The target is nicotinamidase.

Target sequence: MRALVIVDVQNDFCEGGTLGVDGGALVAGRITAFLDEHAQDYAAVVATRDWHVDPGPHFADEGTEPDYTETWPVHCVAGTGGAELHPELDTEFIDAQFLKGRFDASYSGFDGQLGVPDMVRSGAPEGTAGPFGATAAAATAVEEDAPGLDDWLRAEGINSVTVVGIATDHCVRATVLDAIDAGYDTSVYTDLVTGVDPERSDEALELMEENGAVLQVWGGTAD

Starting binder, the first template: NRAGLTSAERKLADLTSRAEFFFRKLEANPDNPPRPVLLQLRLKLRQAREKAEDPVHRAVREFIEARLAASPLSEADKAVIRQ

Backbone model:
């Protein structure tokens, strides 16, 4: 059976966010339009999300410049609007979500753990600002024994994944390579992903294909 | 197949089909239904309730509530889904 894995389509990774990727809002809308037509082709549709509580050196120290490779500006802080799924992504298609990076960087969706259902939503950016804005409620968004993405997919009888989302050259790349390494038949819709850097994104897609991913094109419109 | 359906008709079919799939998974083992599937169905009911002013979501909510009432699941498990 097949699953669609929607990687990190969150406000902070879209236009206006702290790590906004050009085309993020467009990709969110295109994924919604794709699902309006193709949702029944998948046994499961799931999302992954950065969900940072205290990710350590993943966030640049206060007063220092991030290097955008190992250290980043504060983003996707648990319980804030930046961590919410983008409003153009229709969350009613989403069966489950996997929260990653509470206490580390966690670029791959396969580092995520099953989140509680109340967190499958979208919303405008709002909430308390701060480098460690997590609360006790945000820290309890994941139950102690929550399964990881790989365990959850196997329990659902999934052996094939299609990956879409943000960013082609970062979290999408890491998630696709991990899916291949875990033994899934893996595909990517190249017009349902967007990346930070065009050249690195092209290299990431080539690397995914060289490692066994099937690159596909949806070819539809998000009107 | 989805040919000839409006967007509203597809949405209703998709949401009710997903809810029915979760009901069937729970009812395969009604004495010990998997907790993650109880929570998935709770999510679908919550989403439908939040948007019930819209006719599609009202129909989804009514479908889930009627299907739940007819289900052989325990009252304790039904209460989890209704939260």
């Amino acid at each position: 059976m097949r699953a669609l894995v929607i990687v990190d389509v969150q406000n902070d990774f879209c236009e206006g966010g702290t790590l906004g990727v050009d085309g993020g809002a467009l990709v969110a809308g295109r994924i919604t339009a794709f699902l309006d037509e193709h949702a029944q082709d998948y046994a499961a549709v799931v999302a992954t999300r950065d969900w940072h509580v205290d990710p350590g050196p993943h966030f640049a120290d206060e007063g220092t410049e991030p290097d955008y490779t190992e250290t980043w500006p504060v983003h996707c802080v648990a319980g804030t609007g930046g961590a919410e799924l983008h409003p153009e992504l229709d969350t009613e298609f989403i069966d489950a979500q996997f929260l990653k990076g509470r206490f580390d960087a966690s670029y791959s969706g396969f580092d995520g753990q099953l989140g509680v259902p109340d967190m499958v939503r979208s919303g405008a950016p709002e909430g308390t600002a701060g480098p460690f804005g997590a609360t006790a409620a945000a820290a309890t968004a994941v139950e102690e024994d929550a399964p990881g993405l790989d365990d959850w997919l196997r329990a659902e009888g999934i052996n094939s994944v299609t990956v879409v989302g943000i960013a082609t050259d970062h979290c999408v790349r890491a998630t696709v390579l991990d899916a291949i390494d875990a033994g899934y038949d893996t595909s990517v819709y190249t017009d349902l992903v967007t990346g930070v850097d065009p050249e690195r994104s092209d290299e990431a897609l080539e690397l995914m294909e060289e490692n066994g991913a099937v690159l596909q094109v949806w070819g539809g419109t998000a009107d | 197949n989805r040919a000839g359906l409006t967007s509203a008709e597809r949405k209703l079919a998709d949401l009710t089909s997903r809810a029915e799939f979760f009901f069937r998974k729970l009812e395969a083992n009604p004495d010990n239904p998997p907790r993650p599937v109880l929570l998935q169905l709770r999510l679908k009911l919550r989403q439908a309730r939040e948007k019930a002013e819209d006719p599609v979501h009202r129909a989804v909510r009514e479908f889930i509530e009627a299907r739940l009432a007819a289900s052989p699941l325990s009252e304790a498990d039904k209460a989890v889904i209704r939260q």

The complexes and the outcomes described here all come from computation, not from measured binding, so whether any of these designs really binds is unknown.

The first mutant has tryptophan in place of Pro36 and glutamate in place of Leu43, both on the binder's second helix. In the template, Pro36 makes only slight contact with the target's Leu114, while Leu43 rests against the target's Pro117 and Val120. The double mutant is predicted to bind much more tightly, and it becomes the new template. Trp36 now covers the target's Leu114 and Trp152, and Glu43 forms a salt bridge with the target's Arg121 while keeping contact with Pro117. A likely reason is that a broad aromatic ring suits the greasy patch and an acid suits the arginine, although Glu43 also sits near the target's Asp118, a like charge. The two replacements arrive together, so their shares can't be separated.

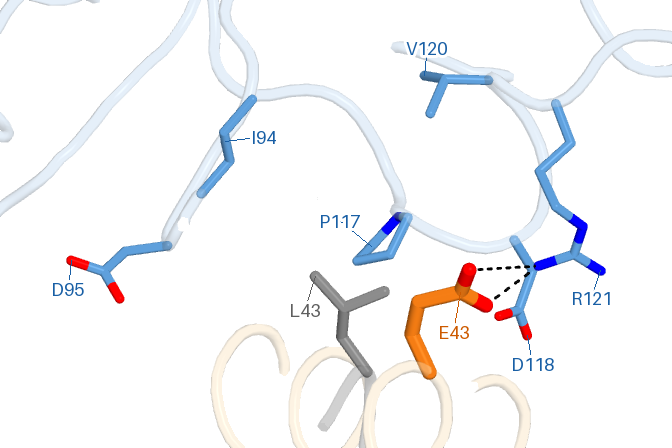
Glutamate in place of Leu43, with the old side chain gray, the new one orange and target residues including Pro117, Asp118 and Arg121 blue. Only one of the repeated predictions is pictured each time, with dashes for its possible hydrogen bonds; the text follows the consensus of the predictions, so the two can differ.

The next mutant carries lysine in place of Arg2, in the loop before the first helix, and tyrosine in place of Lys25, on that helix. Arg2 lies against the target's Gln40, and Lys25 forms a salt bridge with the target's Glu156. The pair is predicted to destabilize the complex severely, so the template stands. Neither new side chain is placed reliably in the model. Tyrosine has no positive charge with which to answer Glu156, which may be part of the loss; the lysine keeps its charge, and its share is unclear.

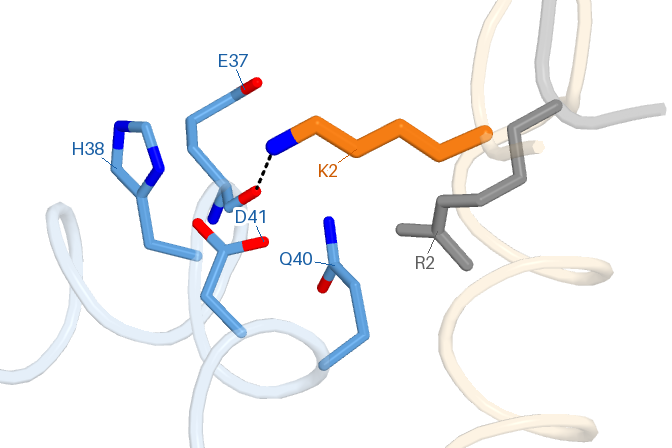
Lysine in place of Arg2, near the target's Glu37, His38, Gln40 and Asp41.

Now lysine takes the place of two residues: Phe22 on the first helix, which packs against the target's Asp95, and Glu43 on the second, which pairs with the target's Arg121. The predicted effect is strongly negative, and the template is kept. Both lysines find acids, Lys22 at Asp95 and Lys43 at Asp118, so new salt bridges alone do not rescue the mutant. One plausible cost is the lost attraction between Glu43 and Arg121, since a lysine there would repel the arginine.

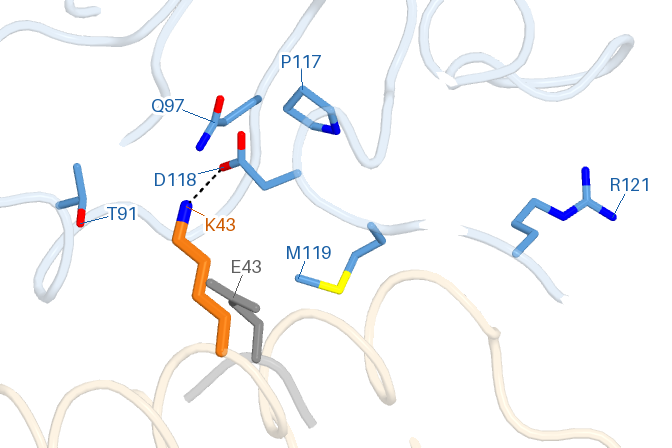
Lysine in place of Glu43, with the target's Pro117, Asp118 and Arg121 among the residues drawn.

Histidine in place of Arg18 and asparagine in place of Arg42 come next. Arg18, on the first helix, hydrogen-bonds to the backbone of the target's Ala43 and forms a salt bridge with its Asp95; Arg42, on the second, forms one with Asp118. This mutant is a far poorer predicted binder, and the template does not change. The model gives no dependable position for either new side chain. Asparagine is neutral and histidine is mostly so near neutral pH, so the likely problem is that two target acids lose their positive partners.

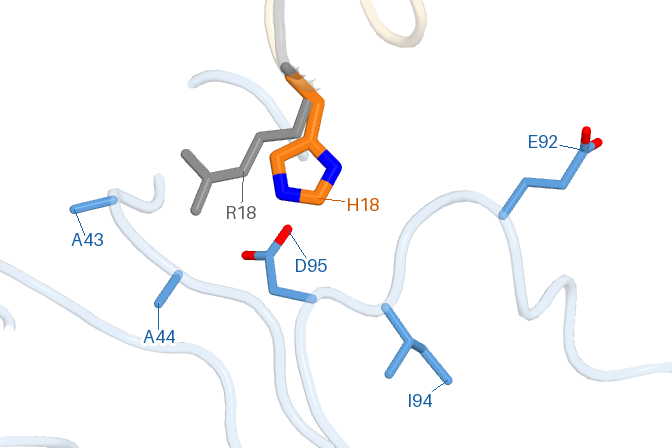
Histidine in place of Arg18, laid onto the earlier design's pose, near the target's Ala43, Glu92 and Asp95.

The following mutant has isoleucine in place of Phe22 and glutamate in place of Gln47. Phe22 packs against the target's Asp95, and Gln47, on the second helix, hydrogen-bonds to the target's Thr91. Binding is predicted to diminish greatly, leaving the template as it was. Ile22 holds no lasting contact with the target, and Glu47 lies against the target's Glu92. Two acids side by side should repel, which probably contributes, but the lost phenylalanine may matter too.

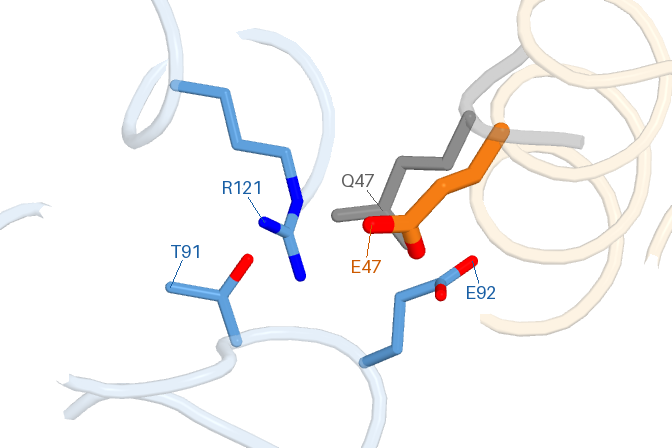
Glutamate in place of Gln47, with the target's Thr91, Glu92 and Arg121.

Two charged residues of the second helix change in the next mutant: aspartate in place of Glu43 and glutamine in place of Arg46. Glu43 touches the target's Pro117 and pairs with its Arg121; Arg46 lies along that same arginine despite the like charge. The mutant is predicted to bind far more weakly, so the template remains. Asp43 still forms the salt bridge with Arg121 but no longer reaches Pro117, perhaps because its side chain is shorter. Gln46 grazes Arg121 and removes a repulsion, so the contacts do not fully explain so large a loss.

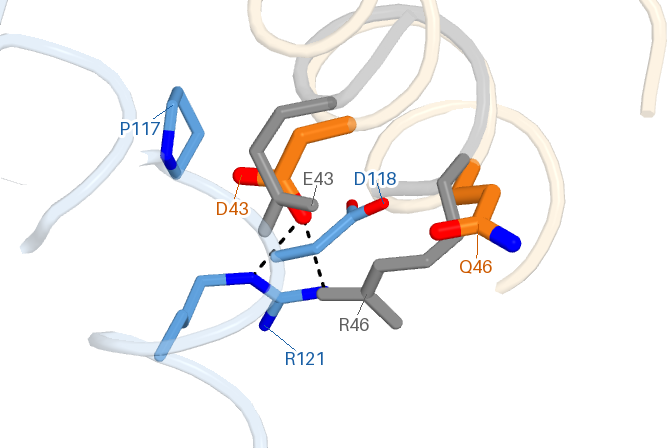
Aspartate in place of Glu43 and glutamine in place of Arg46, with the target's Pro117, Asp118 and Arg121.

Histidine in place of Lys11 is then combined with threonine in place of Phe22, both on the first helix. Lys11 forms salt bridges with the target's Asp90 and Glu92, and Phe22 packs against Asp95. The pair is predicted to destabilize the complex by a wide margin, and the template carries on unchanged. Neither newcomer settles into a trustworthy position. Histidine is a weaker source of positive charge than lysine, a probable handicap beside two acids, while threonine offers much less surface than phenylalanine.

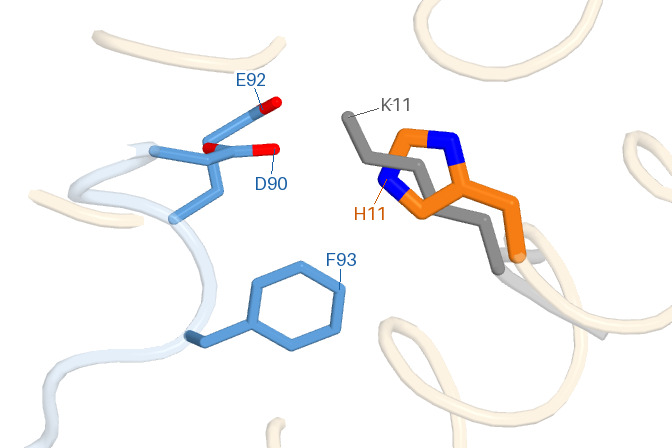
Histidine in place of Lys11, laid onto the earlier design's pose, near the target's Asp90, Glu92 and Phe93.

Another mutant has leucine in place of Lys44, on the second helix, and methionine in place of His57, on the third. Lys44 hydrogen-bonds to the backbone of the target's Glu92 and Ile94, and His57 hydrogen-bonds to the side of Glu92. The predicted effect is strongly negative; the template holds. The model cannot place either replacement with confidence. Both are greasy side chains unable to make the hydrogen bonds of the originals, which likely accounts for some of the damage.

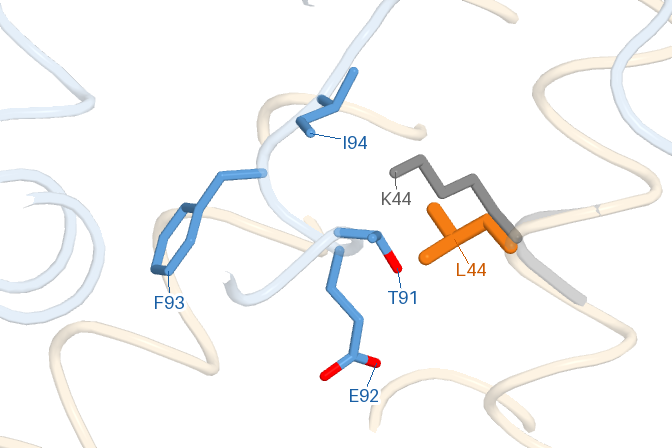
Leucine in place of Lys44, laid onto the earlier design's pose, near the target's Thr91, Glu92, Phe93 and Ile94.

Neighbors on the first helix change together next, with threonine in place of Arg10 and glutamine in place of Lys11. In the template Arg10 only brushes the target's Asp36, whereas Lys11 bridges to Asp90 and Glu92. This is a much poorer predicted binder, and the template stays. Neither side chain has a reliable modelled position. Two positive charges vanish from a region facing several target acids, a likely cause that leaves open which loss weighs more.

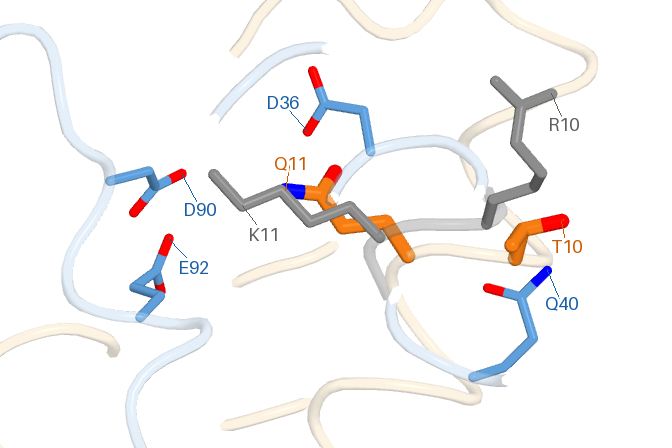
Threonine in place of Arg10 and glutamine in place of Lys11, with the target's Asp36, Gln40, Asp90 and Glu92.

The next mutant pairs glutamate in place of Arg2, which rests on the target's Gln40, with phenylalanine in place of Gln47, which hydrogen-bonds to Thr91. It is predicted to bind much more weakly, so the template is retained. Glu2 finds no stable contact. Phe47 does pack against the target's Glu92 and Arg121, but a nonpolar ring cannot replace the hydrogen bond to Thr91, and extra contact with charged residues may be poor compensation.

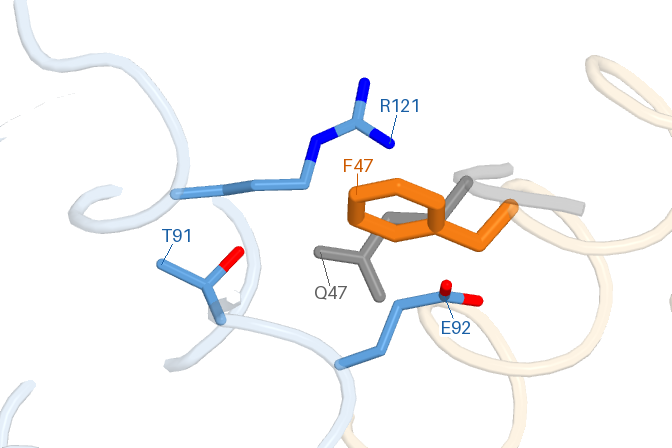
Phenylalanine in place of Gln47, with the target's Thr91, Glu92 and Arg121.

Arginine in place of Phe21 and valine in place of Arg61 follow. Phe21, on the first helix, makes only slight contact with the target's Glu156, and Arg61, on the third, has no steady contact with the target. The pair is predicted to boost binding plainly, and this mutant becomes the template. Arg21 just touches the target's Ala43 and Asp95, while Val61 remains out of contact. A positive charge near Asp95 could help, but such thin contacts do not really explain the gain, nor show which replacement provides it.

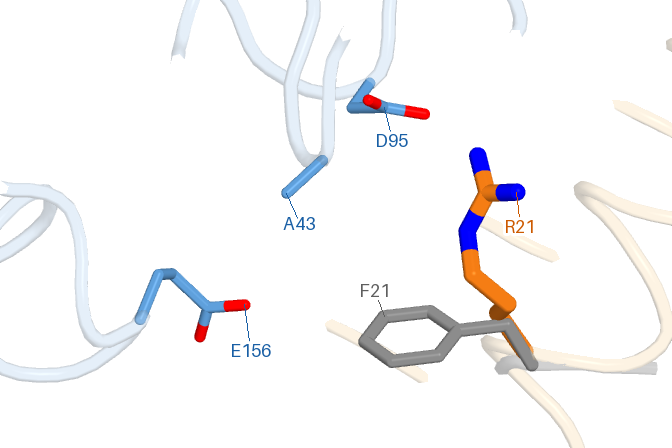
Arginine in place of Phe21, with the target's Ala43, Asp95 and Glu156.

On the new template, valine in place of Arg42 is tried with proline in place of Ala48, both on the second helix. Arg42 forms a salt bridge with the target's Asp118; Ala48 has no steady target contact. The predicted effect is severely negative, and the template is unaltered. Neither new residue holds a target contact. Valine cannot pair with Asp118, and proline tends to disrupt a helix, so either could be responsible.

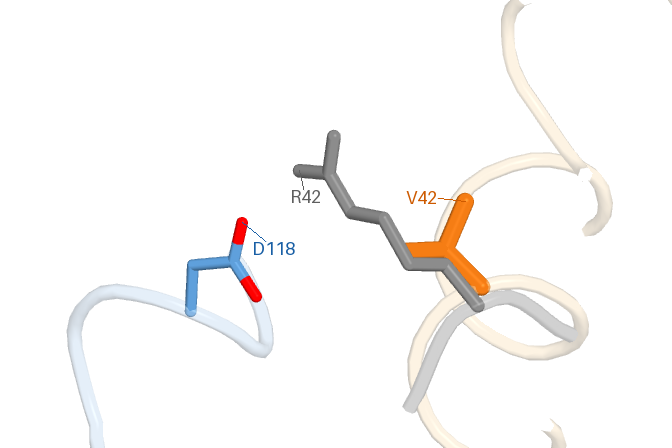
Valine in place of Arg42, with the target's Asp118.

Phenylalanine in place of Leu15 joins alanine in place of Trp36. Leu15, on the first helix, lies against the target's Glu92, and Trp36 covers Leu114 and Trp152. The mutant is predicted to bind far more weakly; the template persists. Phe15 gains contact with the target's Phe93, and Arg21 picks up a salt bridge with Glu156, yet Ala36 merely grazes Leu114 and Pro117. The loss of the large aromatic surface at position 36 is the likeliest explanation, though the change at position 15 could contribute.

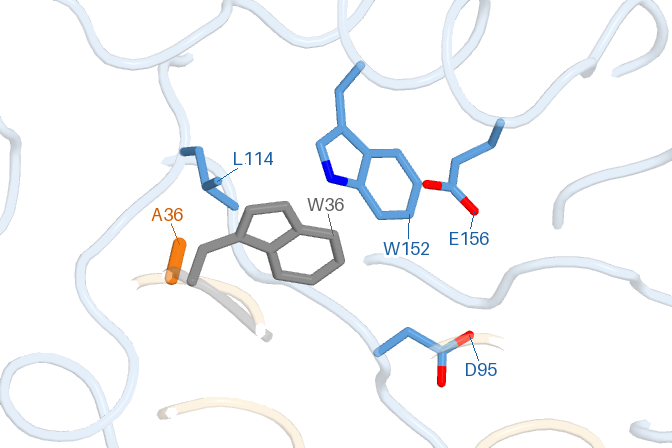
Alanine in place of Trp36, with the target's Asp95, Leu114, Trp152 and Glu156.

Histidine in place of Leu15 is now paired with asparagine in place of His57. Leu15 packs against Glu92, and His57 hydrogen-bonds to that same target residue. Predicted binding falls sharply, so the template is kept. His15 takes up a hydrogen bond to Glu92 and touches Phe93, while Asn57 has no steady contact. Elsewhere Lys11 gives up its bridges to Asp90 and Glu92 for one to Asp36. The hydrogen bond to Glu92 thus moves rather than disappears, and the lost Lys11 pairings may weigh more.

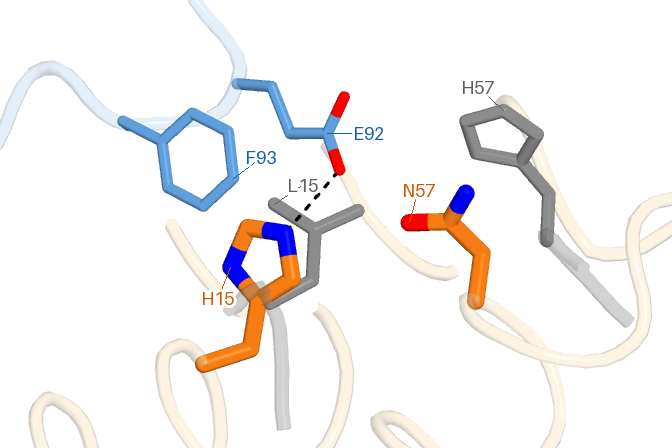
Histidine in place of Leu15 and asparagine in place of His57, with the target's Glu92 and Phe93.

Asparagine in place of His57 returns, this time beside lysine in place of Arg10. Arg10 hydrogen-bonds to the backbone of the target's Asp36, and His57 to Glu92. This is a poorer predicted binder, by a plain rather than a large margin, and the template remains. Lys10 keeps a positive charge and pairs with the target's Glu37; Asn57 here retains the hydrogen bond to Glu92. With both sites still engaged, the contacts give no clear reason for the loss.

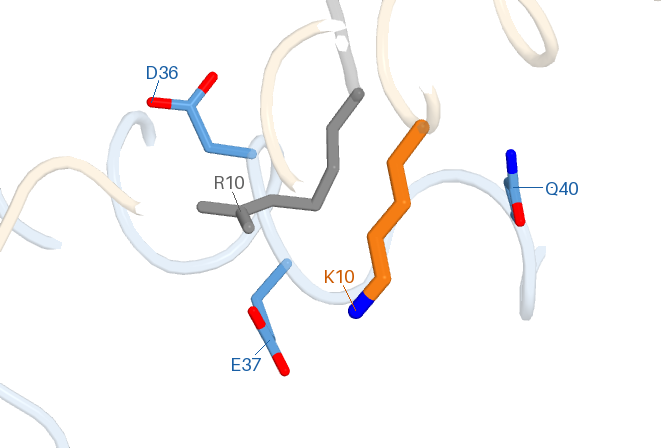
Lysine in place of Arg10, with the target's Asp36, Glu37 and Gln40.

The same lysine in place of Arg10 is next combined with methionine in place of Leu15, which packs against Glu92. Predicted binding is essentially unchanged, and the template is not replaced. Lys10 again pairs with Glu37, and Met15 still packs against Glu92. Both replacements preserve the character of the original, one positive and one nonpolar, which probably explains the tolerance.

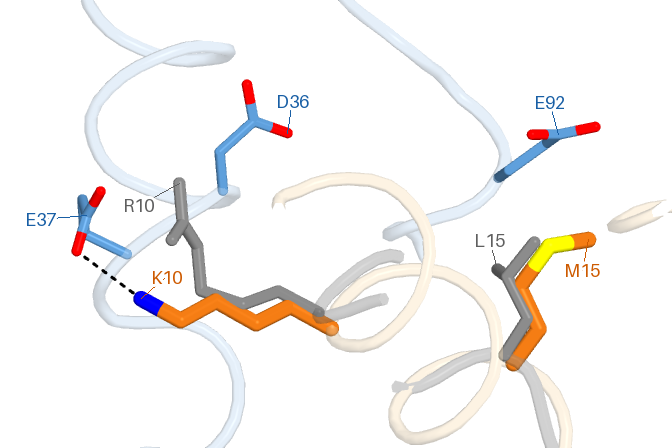
Lysine in place of Arg10 and methionine in place of Leu15, with the target's Asp36, Glu37 and Glu92.

Tryptophan in place of Asp14, on the first helix, accompanies arginine in place of Gln40, on the second. Asp14 packs against the target's Phe93; Gln40 hydrogen-bonds to the backbone of Ile94 and Asp95 and touches Pro117. The mutant is predicted to bind more weakly, and the template stands. Trp14 spreads over Ala39, Gln40 and Phe93, and Arg40 keeps both backbone hydrogen bonds but leaves Pro117. More contact does not bring a gain here, and the contacts do not settle why.

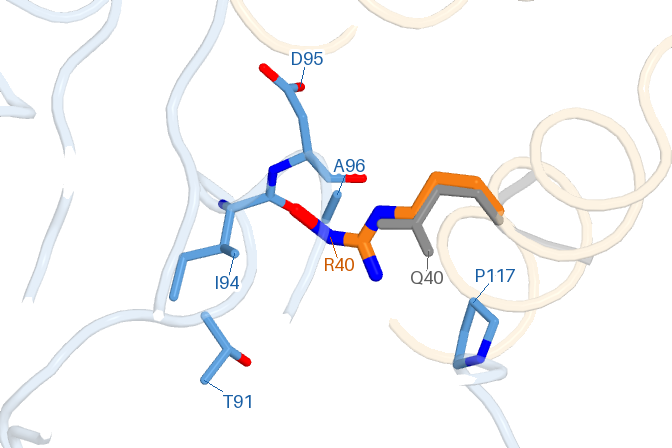
Arginine in place of Gln40, with the target's Thr91, Ile94, Asp95, Ala96 and Pro117.

The overall best is therefore the template carrying Trp36, Glu43, Arg21 and Val61, which is predicted to bind far more tightly than the starting binder.

Best design: NRAGLTSAERKLADLTSRAERFFRKLEANPDNPPRWVLLQLREKLRQAREKAEDPVHRAVVEFIEARLAASPLSEADKAVIRQ

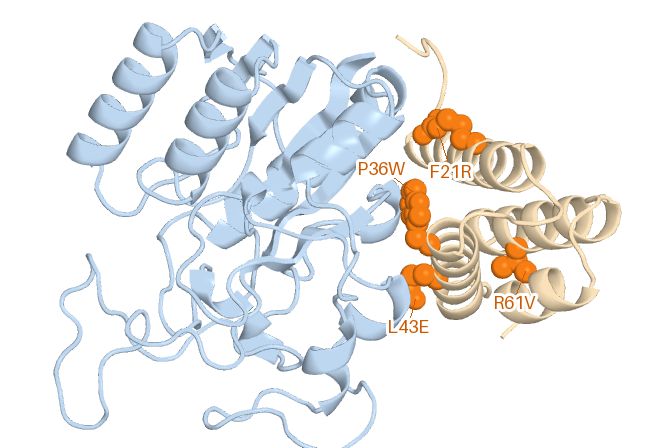
The whole complex, with the target pale blue, the binder pale orange and the side chains that differ from the start shown as orange spheres.

The predictions favor a binder whose first two helices carry most of the interface and match the target's charges. Positive side chains suit its acidic stretches: Lys11 at Asp90 and Glu92, Arg18 at Asp95, Lys25 at Glu156 and Arg42 at Asp118. Every mutant lacking one of these is a much poorer predicted binder, but each also carries a second replacement, so no single position is proven essential. At position 10, lysine appears acceptable in place of arginine.

Position 43 favors glutamate facing Arg121; lysine and the shorter aspartate both appear in losing pairs. Position 36 favors tryptophan over Leu114 and Trp152, and position 22 favors phenylalanine, since lysine, isoleucine and threonine all accompany large losses. Position 15 accepts methionine in place of leucine. Polar side chains that can hydrogen-bond look best at Gln40, Lys44, Gln47 and His57, again with the doubt that paired changes bring. What to avoid is an acid beside Glu92, greasy replacements for hydrogen-bonding residues, proline within the second helix, and the assumption that a new contact or salt bridge repays the loss of an old one.